# Mutating a minibinder against the Tir chaperone CesT

The target was the Tir chaperone protein CesT from Pseudovibrio, possibly a single domain of it. The site lay mostly on β-strands, with hydrophobic side chains bordered by polar loops.

Target sequence: MSKAYFNETMAKLAASWQGAHCRELDDASWLLVFSQDLTASADYCPFTEQLVLFAPVITLDSQTRNTDFLLRLLNANFSWDETKGACFAIEQDIIALVWRHPLKMLEQIKLQDALLSFSETVSHWKSRMQEVEQTAETMASSVPDNGVLC

Starting 94-residue binder: GSAEREERREYFERVMKNLAEQAAARYGFDEERVLRLLQLALRQAEGERSEEERRRLEEEIERIFAELAREGRGDEELPWLRALVEAIRELARQ

Backbone model:
Amino acid sequence: MSKAYFNETMAKLAASWQGAHCRELDDASWLLVFSQDLTASADYCPFTEQLVLFAPVITLDSQTRNTDFLLRLLNANFSWDETKGACFAIEQDIIALVWRHPLKMLEQIKLQDALLSFSETVSHWKSRMQEVEQTAETMASSVPDNGVLC
Amino acid sequence: GSAEREERREYFERVMKNLAEQAAARYGFDEERVLRLLQLALRQAEGERSEEERRRLEEEIERIFAELAREGRGDEELPWLRALVEAIRELARQ
């Protein structure tokens, strides 16, 4: 029942909205292509009855798989305005942003605006993560126990 | 023209990279293998394809899916990945 409402909502969006290319990939799992640099998924979670937006941001490597970096991501989750209501999460070695909204409350928001806000947040953090990765590569030359990295 | 073709090629290269990351994040697929699947699908959907070339590309795509099935990928992961491959085909036709 709620799954059918979710799929109908996404199908209507795909037919009328130009902010992203929307395509169902599996039962209650939709692909969103906002741009060449940004894709996301919209899924229905039956356990919490939520619409869930998910987008990868960065793949962890030896420089970014560290406690200080991960703690800063947790701090960003706490601030709320840093992630505009989304939260950082880890799946495999990938840091992602996740946004959840109760399906029953979906008519109280403009879904297109929420999707665009999420995409802007993801884009912002992708840019910041590239800056962090570049800075980490520069700072690696100042770490005495890793002589092969710059 | 030539500039338009290069812009389109760059567009799809970036989209495919992001989709491969999506597949890796969701199901742990190897990004390079997903990227290869998407590249084959893009080539299959683009432009002037003889029936023989289209069939050959389809056979290569199906061979990769058969390999993934032999590696223990299951009934939830493979249909999702097949749908991702079809999404690229749809985008390429626009």
């Amino acid at each position: 029942m709620s799954k059918a409402y979710f799929n109908e909502t996404m199908a209507k969006l795909a037919a009328s909205w130009q902010g992203a290319h929307c395509r169902e990939l599996d039962d209650a799992s939709w692909l969103l292509v906002f741009s060449q640099d940004l894709t996301a998924s919209a899924d229905y979670c039956p356990f919490t009855e939520q619409l869930v937006l998910f987008a990868p941001v960065i793949t962890l490597d030896s420089q970014t798989r560290n406690t200080d970096f991960l703690l800063r991501l947790l701090n960003a989750n706490f601030s709320w305005d840093e992630t505009k209501g989304a939260c950082f999460a880890i799946e495999q070695d990938i840091i992602a942003l996740v946004w959840r909204h109760p399906l029953k409350m979906l008519e109280q928001i403009k879904l297109q605006d929420a999707l665009l806000s999420f995409s802007e947040t993801v884009s912002h953090w992708k840019s910041r993560m590239q800056e962090v990765e570049q800075t980490a590569e520069t700072m690696a030359s100042s770490v005495p126990d890793n002589g092969v990295l710059c | 023209g030539s500039a338009e073709r290069e812009e389109r090629r760059e567009y799809f290269e970036r989209v495919m990279k992001n989709l491969a990351e999506q597949a890796a994040a969701r199901y742990g697929f190897d990004e390079e293998r997903v990227l290869r699947l998407l590249q084959l699908a893009l080539r299959q959907a683009e432009g002037e394809r003889s029936e023989e070339e289209r069939r050959r590309l389809e056979e290569e795509i199906e061979r990769i899916f058969a390999e993934l099935a032999r590696e223990g990928r299951g009934d939830e992961e493979l249909p999702w990945l097949r749908a991702l491959v079809e999404a690229i085909r749809e985008l390429a036709r626009q």

Binder helix 1 ran from the target's Q36–D37 loop to its F54, P56 and I94, while helix 4 lay against target H21, R23 and L25. All structures and outcomes here were computed, and none came from an assay. Each round mutated the best design so far, called the parent sequence.

## Round 1: V15I+A87V

Binder V15, in helix 1, touched target V33 and Q36, while A87, in helix 4, only grazed target R23 and L31. With V15I+A87V in place, the target was predicted to be engaged better than by the starting design, and both mutations were kept.

I15 held the same neighbors but lost a backbone hydrogen bond to Q36, and V87 settled against R23 and L31. The larger side chains probably filled spare room, though neither was tested alone.

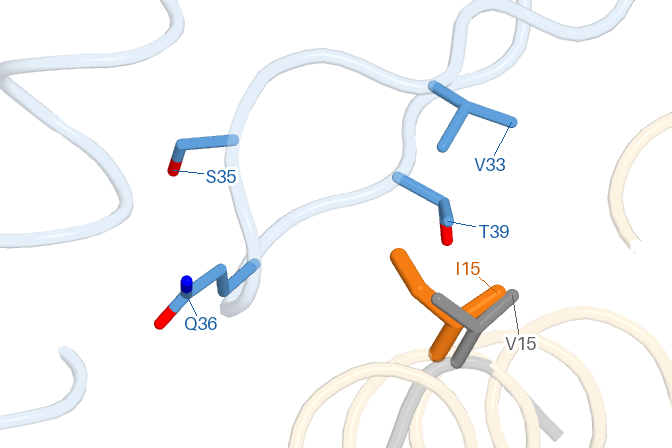
V15I beside target V33 and Q36, with the old side chain gray, the new one orange and target residues blue. In every panel, a dashed line is a polar contact in that particular model; the text follows the consensus of the predictions, so the two can differ.

## Round 2: L91V

Binder L91, in helix 4, rested on target H21. Versus the parent sequence, L91V was predicted to bind worse and was dropped.

V91 made no lasting target contact, and binder E90 stopped packing against target R23. Valine's poor helix propensity may have contributed.

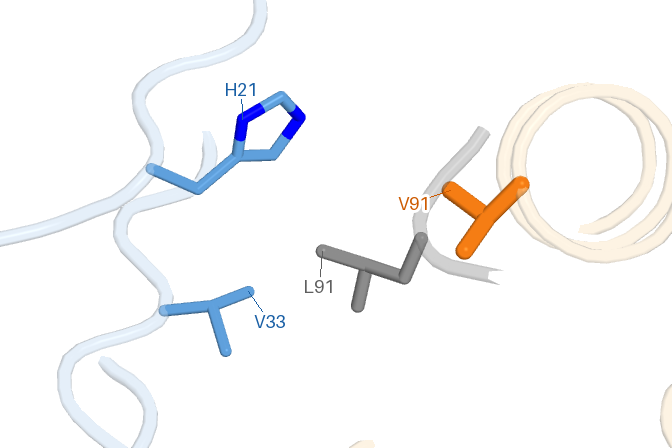
L91V with target H21 and V33.

## Round 3: R14Y+A25R

In helix 1, R14 hydrogen-bonded to target Q36 and formed a salt bridge with D37, while A25 touched target F54 and I94. Against the parent sequence, the R14Y+A25R variant lost heavily on predicted affinity.

It could not be placed reliably on the target. Removing the salt bridge or pushing a charge into a hydrophobic patch could each have been responsible.

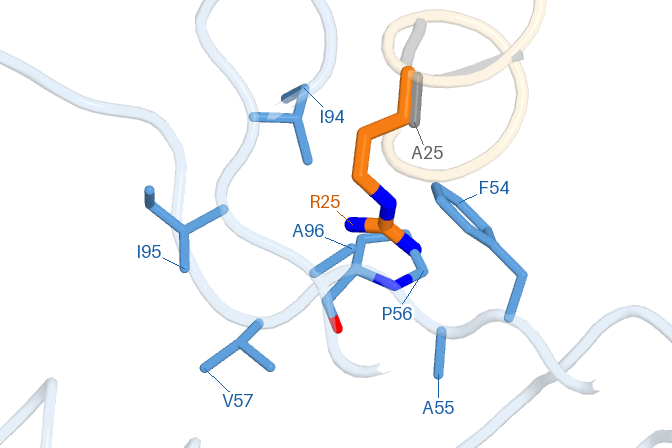
A25R laid onto the parent's pose, near target F54, P56 and I94.

## Round 4: L91A

The binder leucine resting on target H21 was next shortened to alanine. With L91A in place, modelled binding was about as good as that of the parent sequence, which was retained.

Like valine, A91 had no lasting contact, so touching H21 appeared dispensable. Alanine's greater comfort in a helix may explain why it fared better than valine.

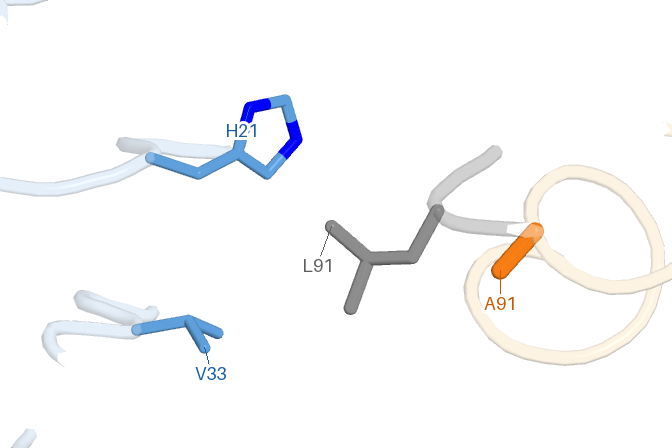
L91A with target H21 and V33.

## Round 5: L19Q+L91A

Binder L19, in helix 1, lay against target L31 and T39, and L91 against H21. Versus the parent sequence, L19Q+L91A was predicted to bind far worse.

No dependable binding mode emerged. Since L91A alone had been neutral, L19Q was the likely cause, presumably because it buried a polar amide against target L31.

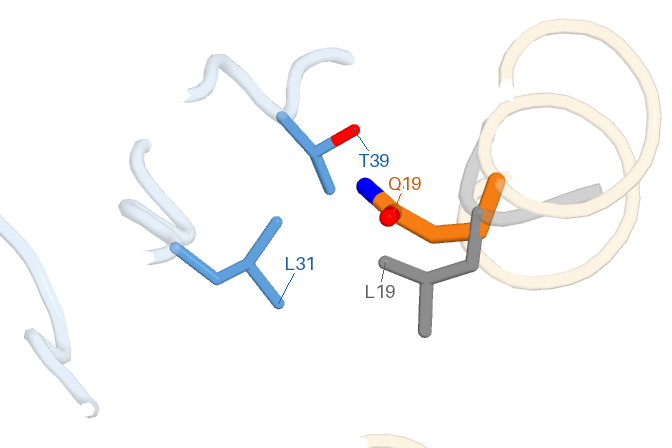
L19Q with target L31 and T39.

## Round 6: A25F

Binder A25 offered only a methyl group to target F54 and I94. Against the parent sequence, the A25F variant won on predicted affinity and was carried forward.

F25 kept those neighbors and also reached target E91 and A96. The ring probably covered a largely hydrophobic surface that alanine had left open.

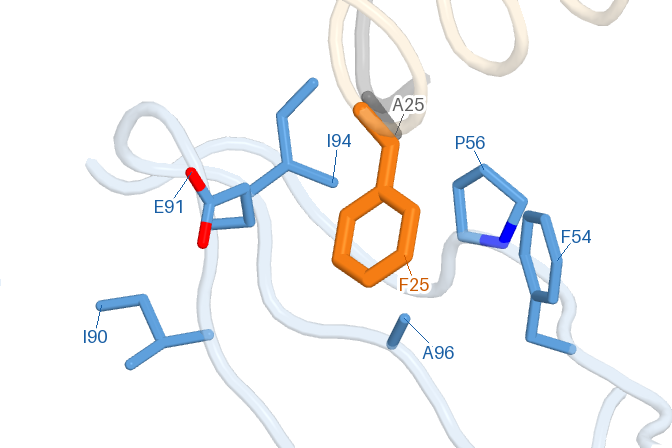
A25F among target F54, E91, I94 and A96.

## Round 7: F25V

The binder's new phenylalanine, spanning target F54, E91, I94 and A96, was changed to valine. With F25V in place, predicted engagement was far worse than with the parent sequence.

V25 reached only F54 and I94, and binder Y11, R14 and I15 shifted from target Q36 to D37. Hydrophobicity without reach was apparently insufficient.

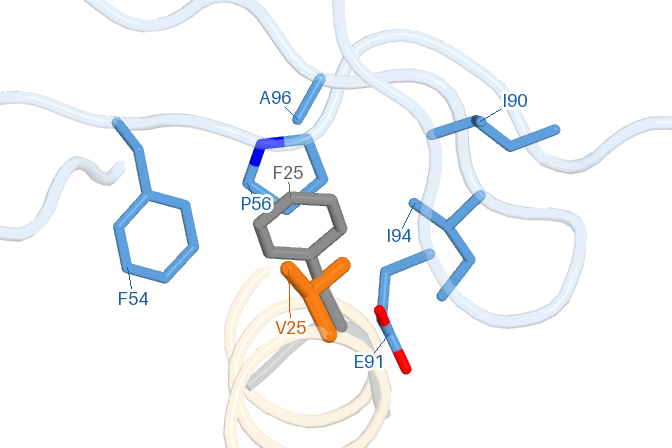
F25V among target F54, E91, I94 and A96.

## Round 8: I15R+A83R

Binder I15 sat against target V33 and Q36, and A83, in helix 4, against target L25. Versus the parent sequence, I15R+A83R was computed to bind far worse.

The complex had no trustworthy arrangement. Both mutations put long, charged side chains at nonpolar contacts, and either might have disrupted the fit.

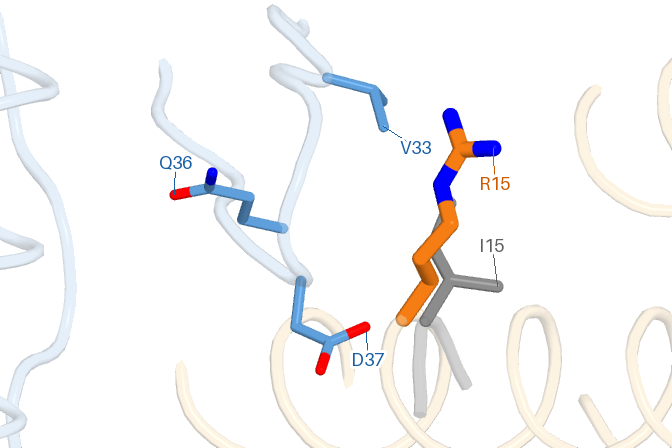
I15R with target V33, Q36 and D37.

## Round 9: E21R+Q22L

In helix 1, E21 touched target P56, while Q22 hydrogen-bonded to target T39 and S41 and lay against A40 and P56. Against the parent sequence, the E21R+Q22L variant won on predicted affinity, and both mutations were kept.

R21 retained P56, reached target I94 and hydrogen-bonded to T59. L22 traded glutamine's hydrogen bonds for packing against target S41, F54 and P56. Arginine's reach, leucine's burial or both could have supplied the gain.

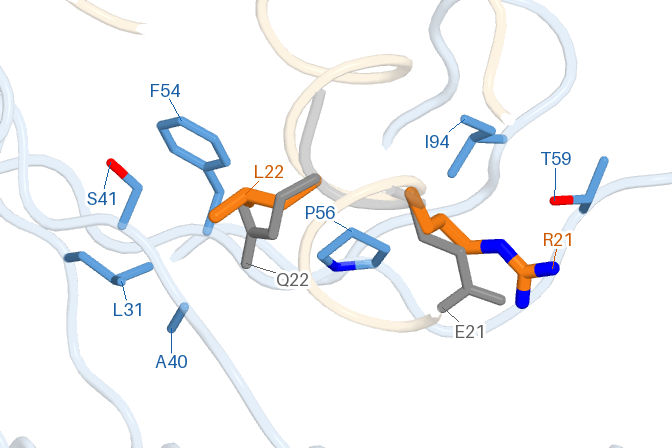
E21R+Q22L with target S41, F54, P56, T59 and I94.

## Round 10: L22A+E86Q

Binder L22 nestled among target S41, F54 and P56, whereas E86, in helix 4, merely brushed target R23. With L22A+E86Q in place, the target was predicted to be engaged far worse than by the parent sequence.

A22 kept only P56, and Q86 remained peripheral. Lost leucine packing seemed the likelier cause, although it was not isolated.

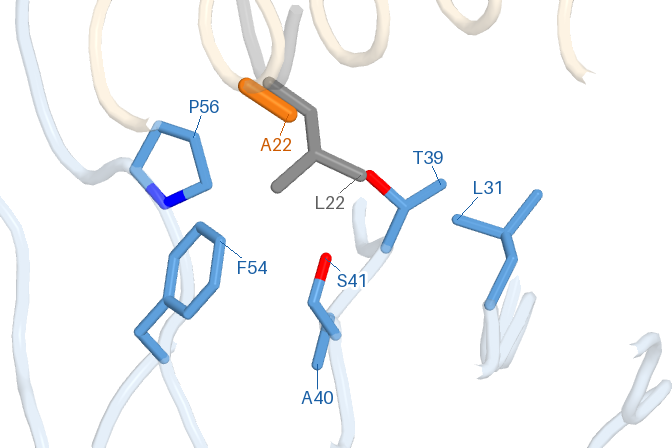
L22A with target S41, F54 and P56.

## Round 11: Y11E+A24K

In helix 1, Y11 leaned on target Q36, and A24 scarcely reached target Q92 and I94. Versus the parent sequence, Y11E+A24K was predicted to bind about equally well and was not adopted.

E11 still touched Q36, while K24 lay against Q92 and I94 and formed a salt bridge with target D93. Exposed salt bridges often add little, and contacts lost by binder N18 and L19 may have offset any benefit.

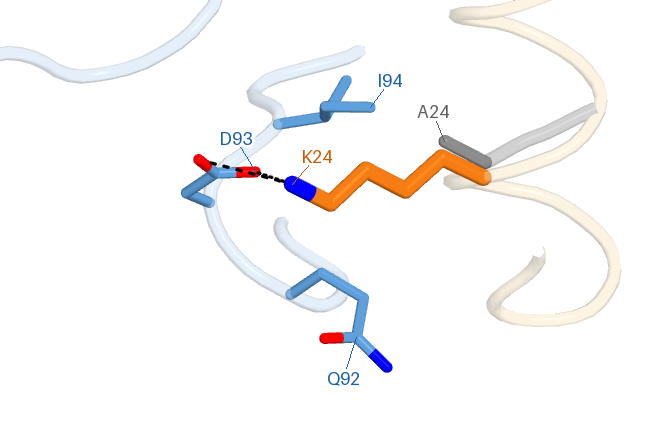
A24K with target Q92, D93 and I94.

## Round 12: R14L+L84H

Binder R14 touched target Q36 and paired with D37, while L84, in helix 4, met target L25. Against the parent sequence, the R14L+L84H variant lost badly on computed affinity.

Its placement was too uncertain to read contacts from. The missing charge pair and a polar ring facing L25 were both plausible causes.

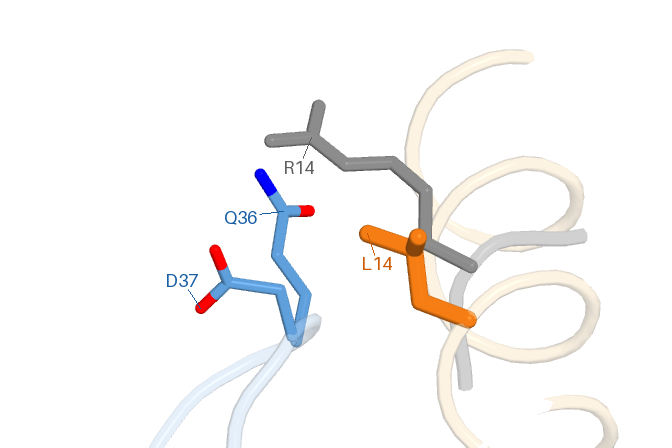
R14L with target Q36 and D37.

## Round 13: I15H

Binder I15 lay against target Q36, and their backbones shared a hydrogen bond. With I15H in place, modelled engagement was far worse than with the parent sequence.

H15 touched target V33 and hydrogen-bonded to the backbone of F34, but binder Y11, R14 and N18 lost interactions with the Q36–D37 loop. The polar ring seemed to unsettle its neighbors' hold.

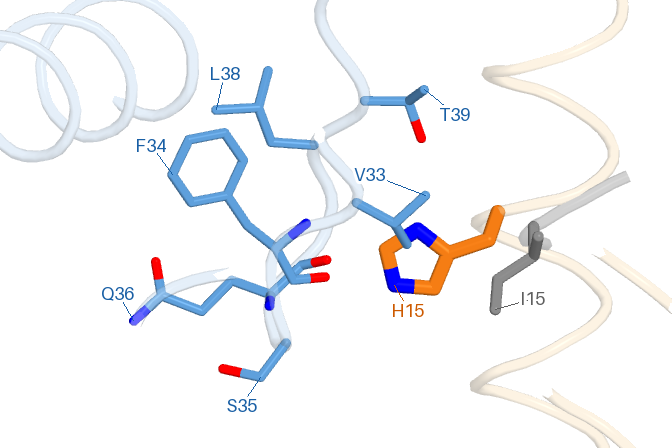
I15H with target V33, F34 and Q36.

## Round 14: R21Y+F25Q

Binder R21 contacted target P56, T59 and I94, and F25 covered the adjoining patch around target F54. Versus the parent sequence, R21Y+F25Q was predicted to bind far worse.

No reliable complex was obtained. Given the F25V result, losing phenylalanine probably hurt, while the share due to R21Y remained unknown.

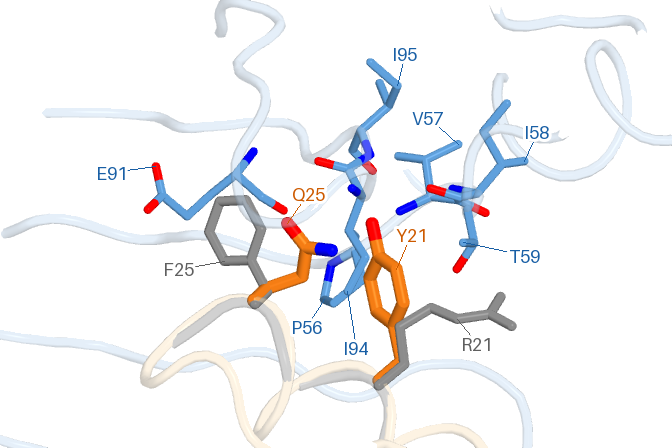
R21Y+F25Q laid onto the parent's pose, near target P56, T59, E91 and I94.

## Round 15: R14Q+L22F

Binder R14 touched target Q36 and paired with D37, and L22 sat against target S41, F54 and P56. Against the parent sequence, the R14Q+L22F variant lost on predicted affinity by a wide margin.

Q14 kept Q36 but lacked the salt bridge. F22 added target L31 and A40, yet binder N18, L19 and W80 each lost an interaction. Crowding by the ring, the missing charge or both may have outweighed the extra packing.

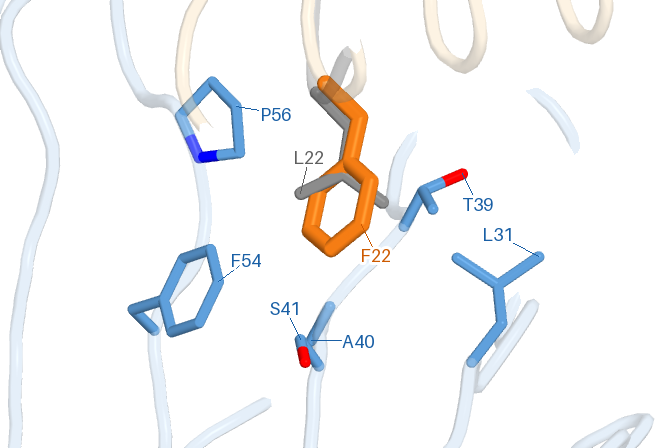
L22F with target L31, A40, S41, F54 and P56.

## The best design and what CesT wanted

The best design came from round 9. It carried V15I+E21R+Q22L+A25F+A87V and was predicted to bind far better than the start, with a confidently modelled interface.

Final sequence: GSAEREERREYFERIMKNLARLAAFRYGFDEERVLRLLQLALRQAEGERSEEERRRLEEEIERIFAELAREGRGDEELPWLRALVEVIRELARQ

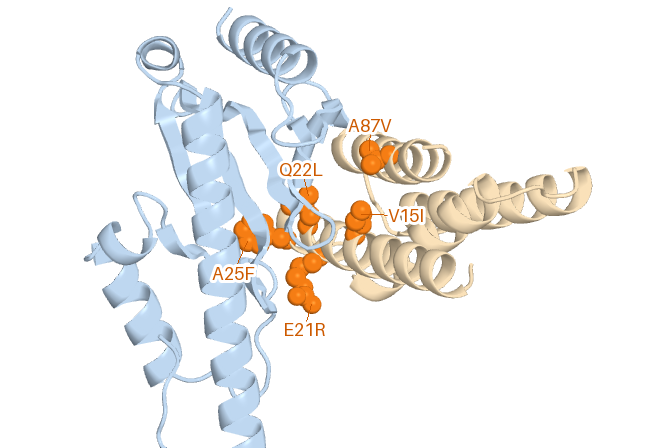
The whole final complex, with the target pale blue, the binder pale orange and side chains that differ from the start as orange spheres.

The predictions favored a hydrophobic face on binder helix 1, sized to its surroundings: isoleucine at 15, leucine at 19 and 22, and phenylalanine at 25 over target F54 and I94. Only A25F was shown to help on its own. Polar residues flanked this face, with binder R14 and N18 holding the target's Q36–D37 loop and R21 reaching target T59. On helix 4, the favored design set nonpolar W80, A83 and L84 against target L25, V87 against R23 and L31, and acidic E90 beside R23. Binder positions 11 and 24 tolerated charged replacements together, and 91 accepted alanine, though valine did worse.

The predictions disfavored histidine at 15, glutamine at 19 and valine in place of F25. Variants that removed R14, shrank or enlarged L22, or put polar or charged residues at 25, 83 or 84 also fared far worse, although each carried a second mutation that could have shared the blame.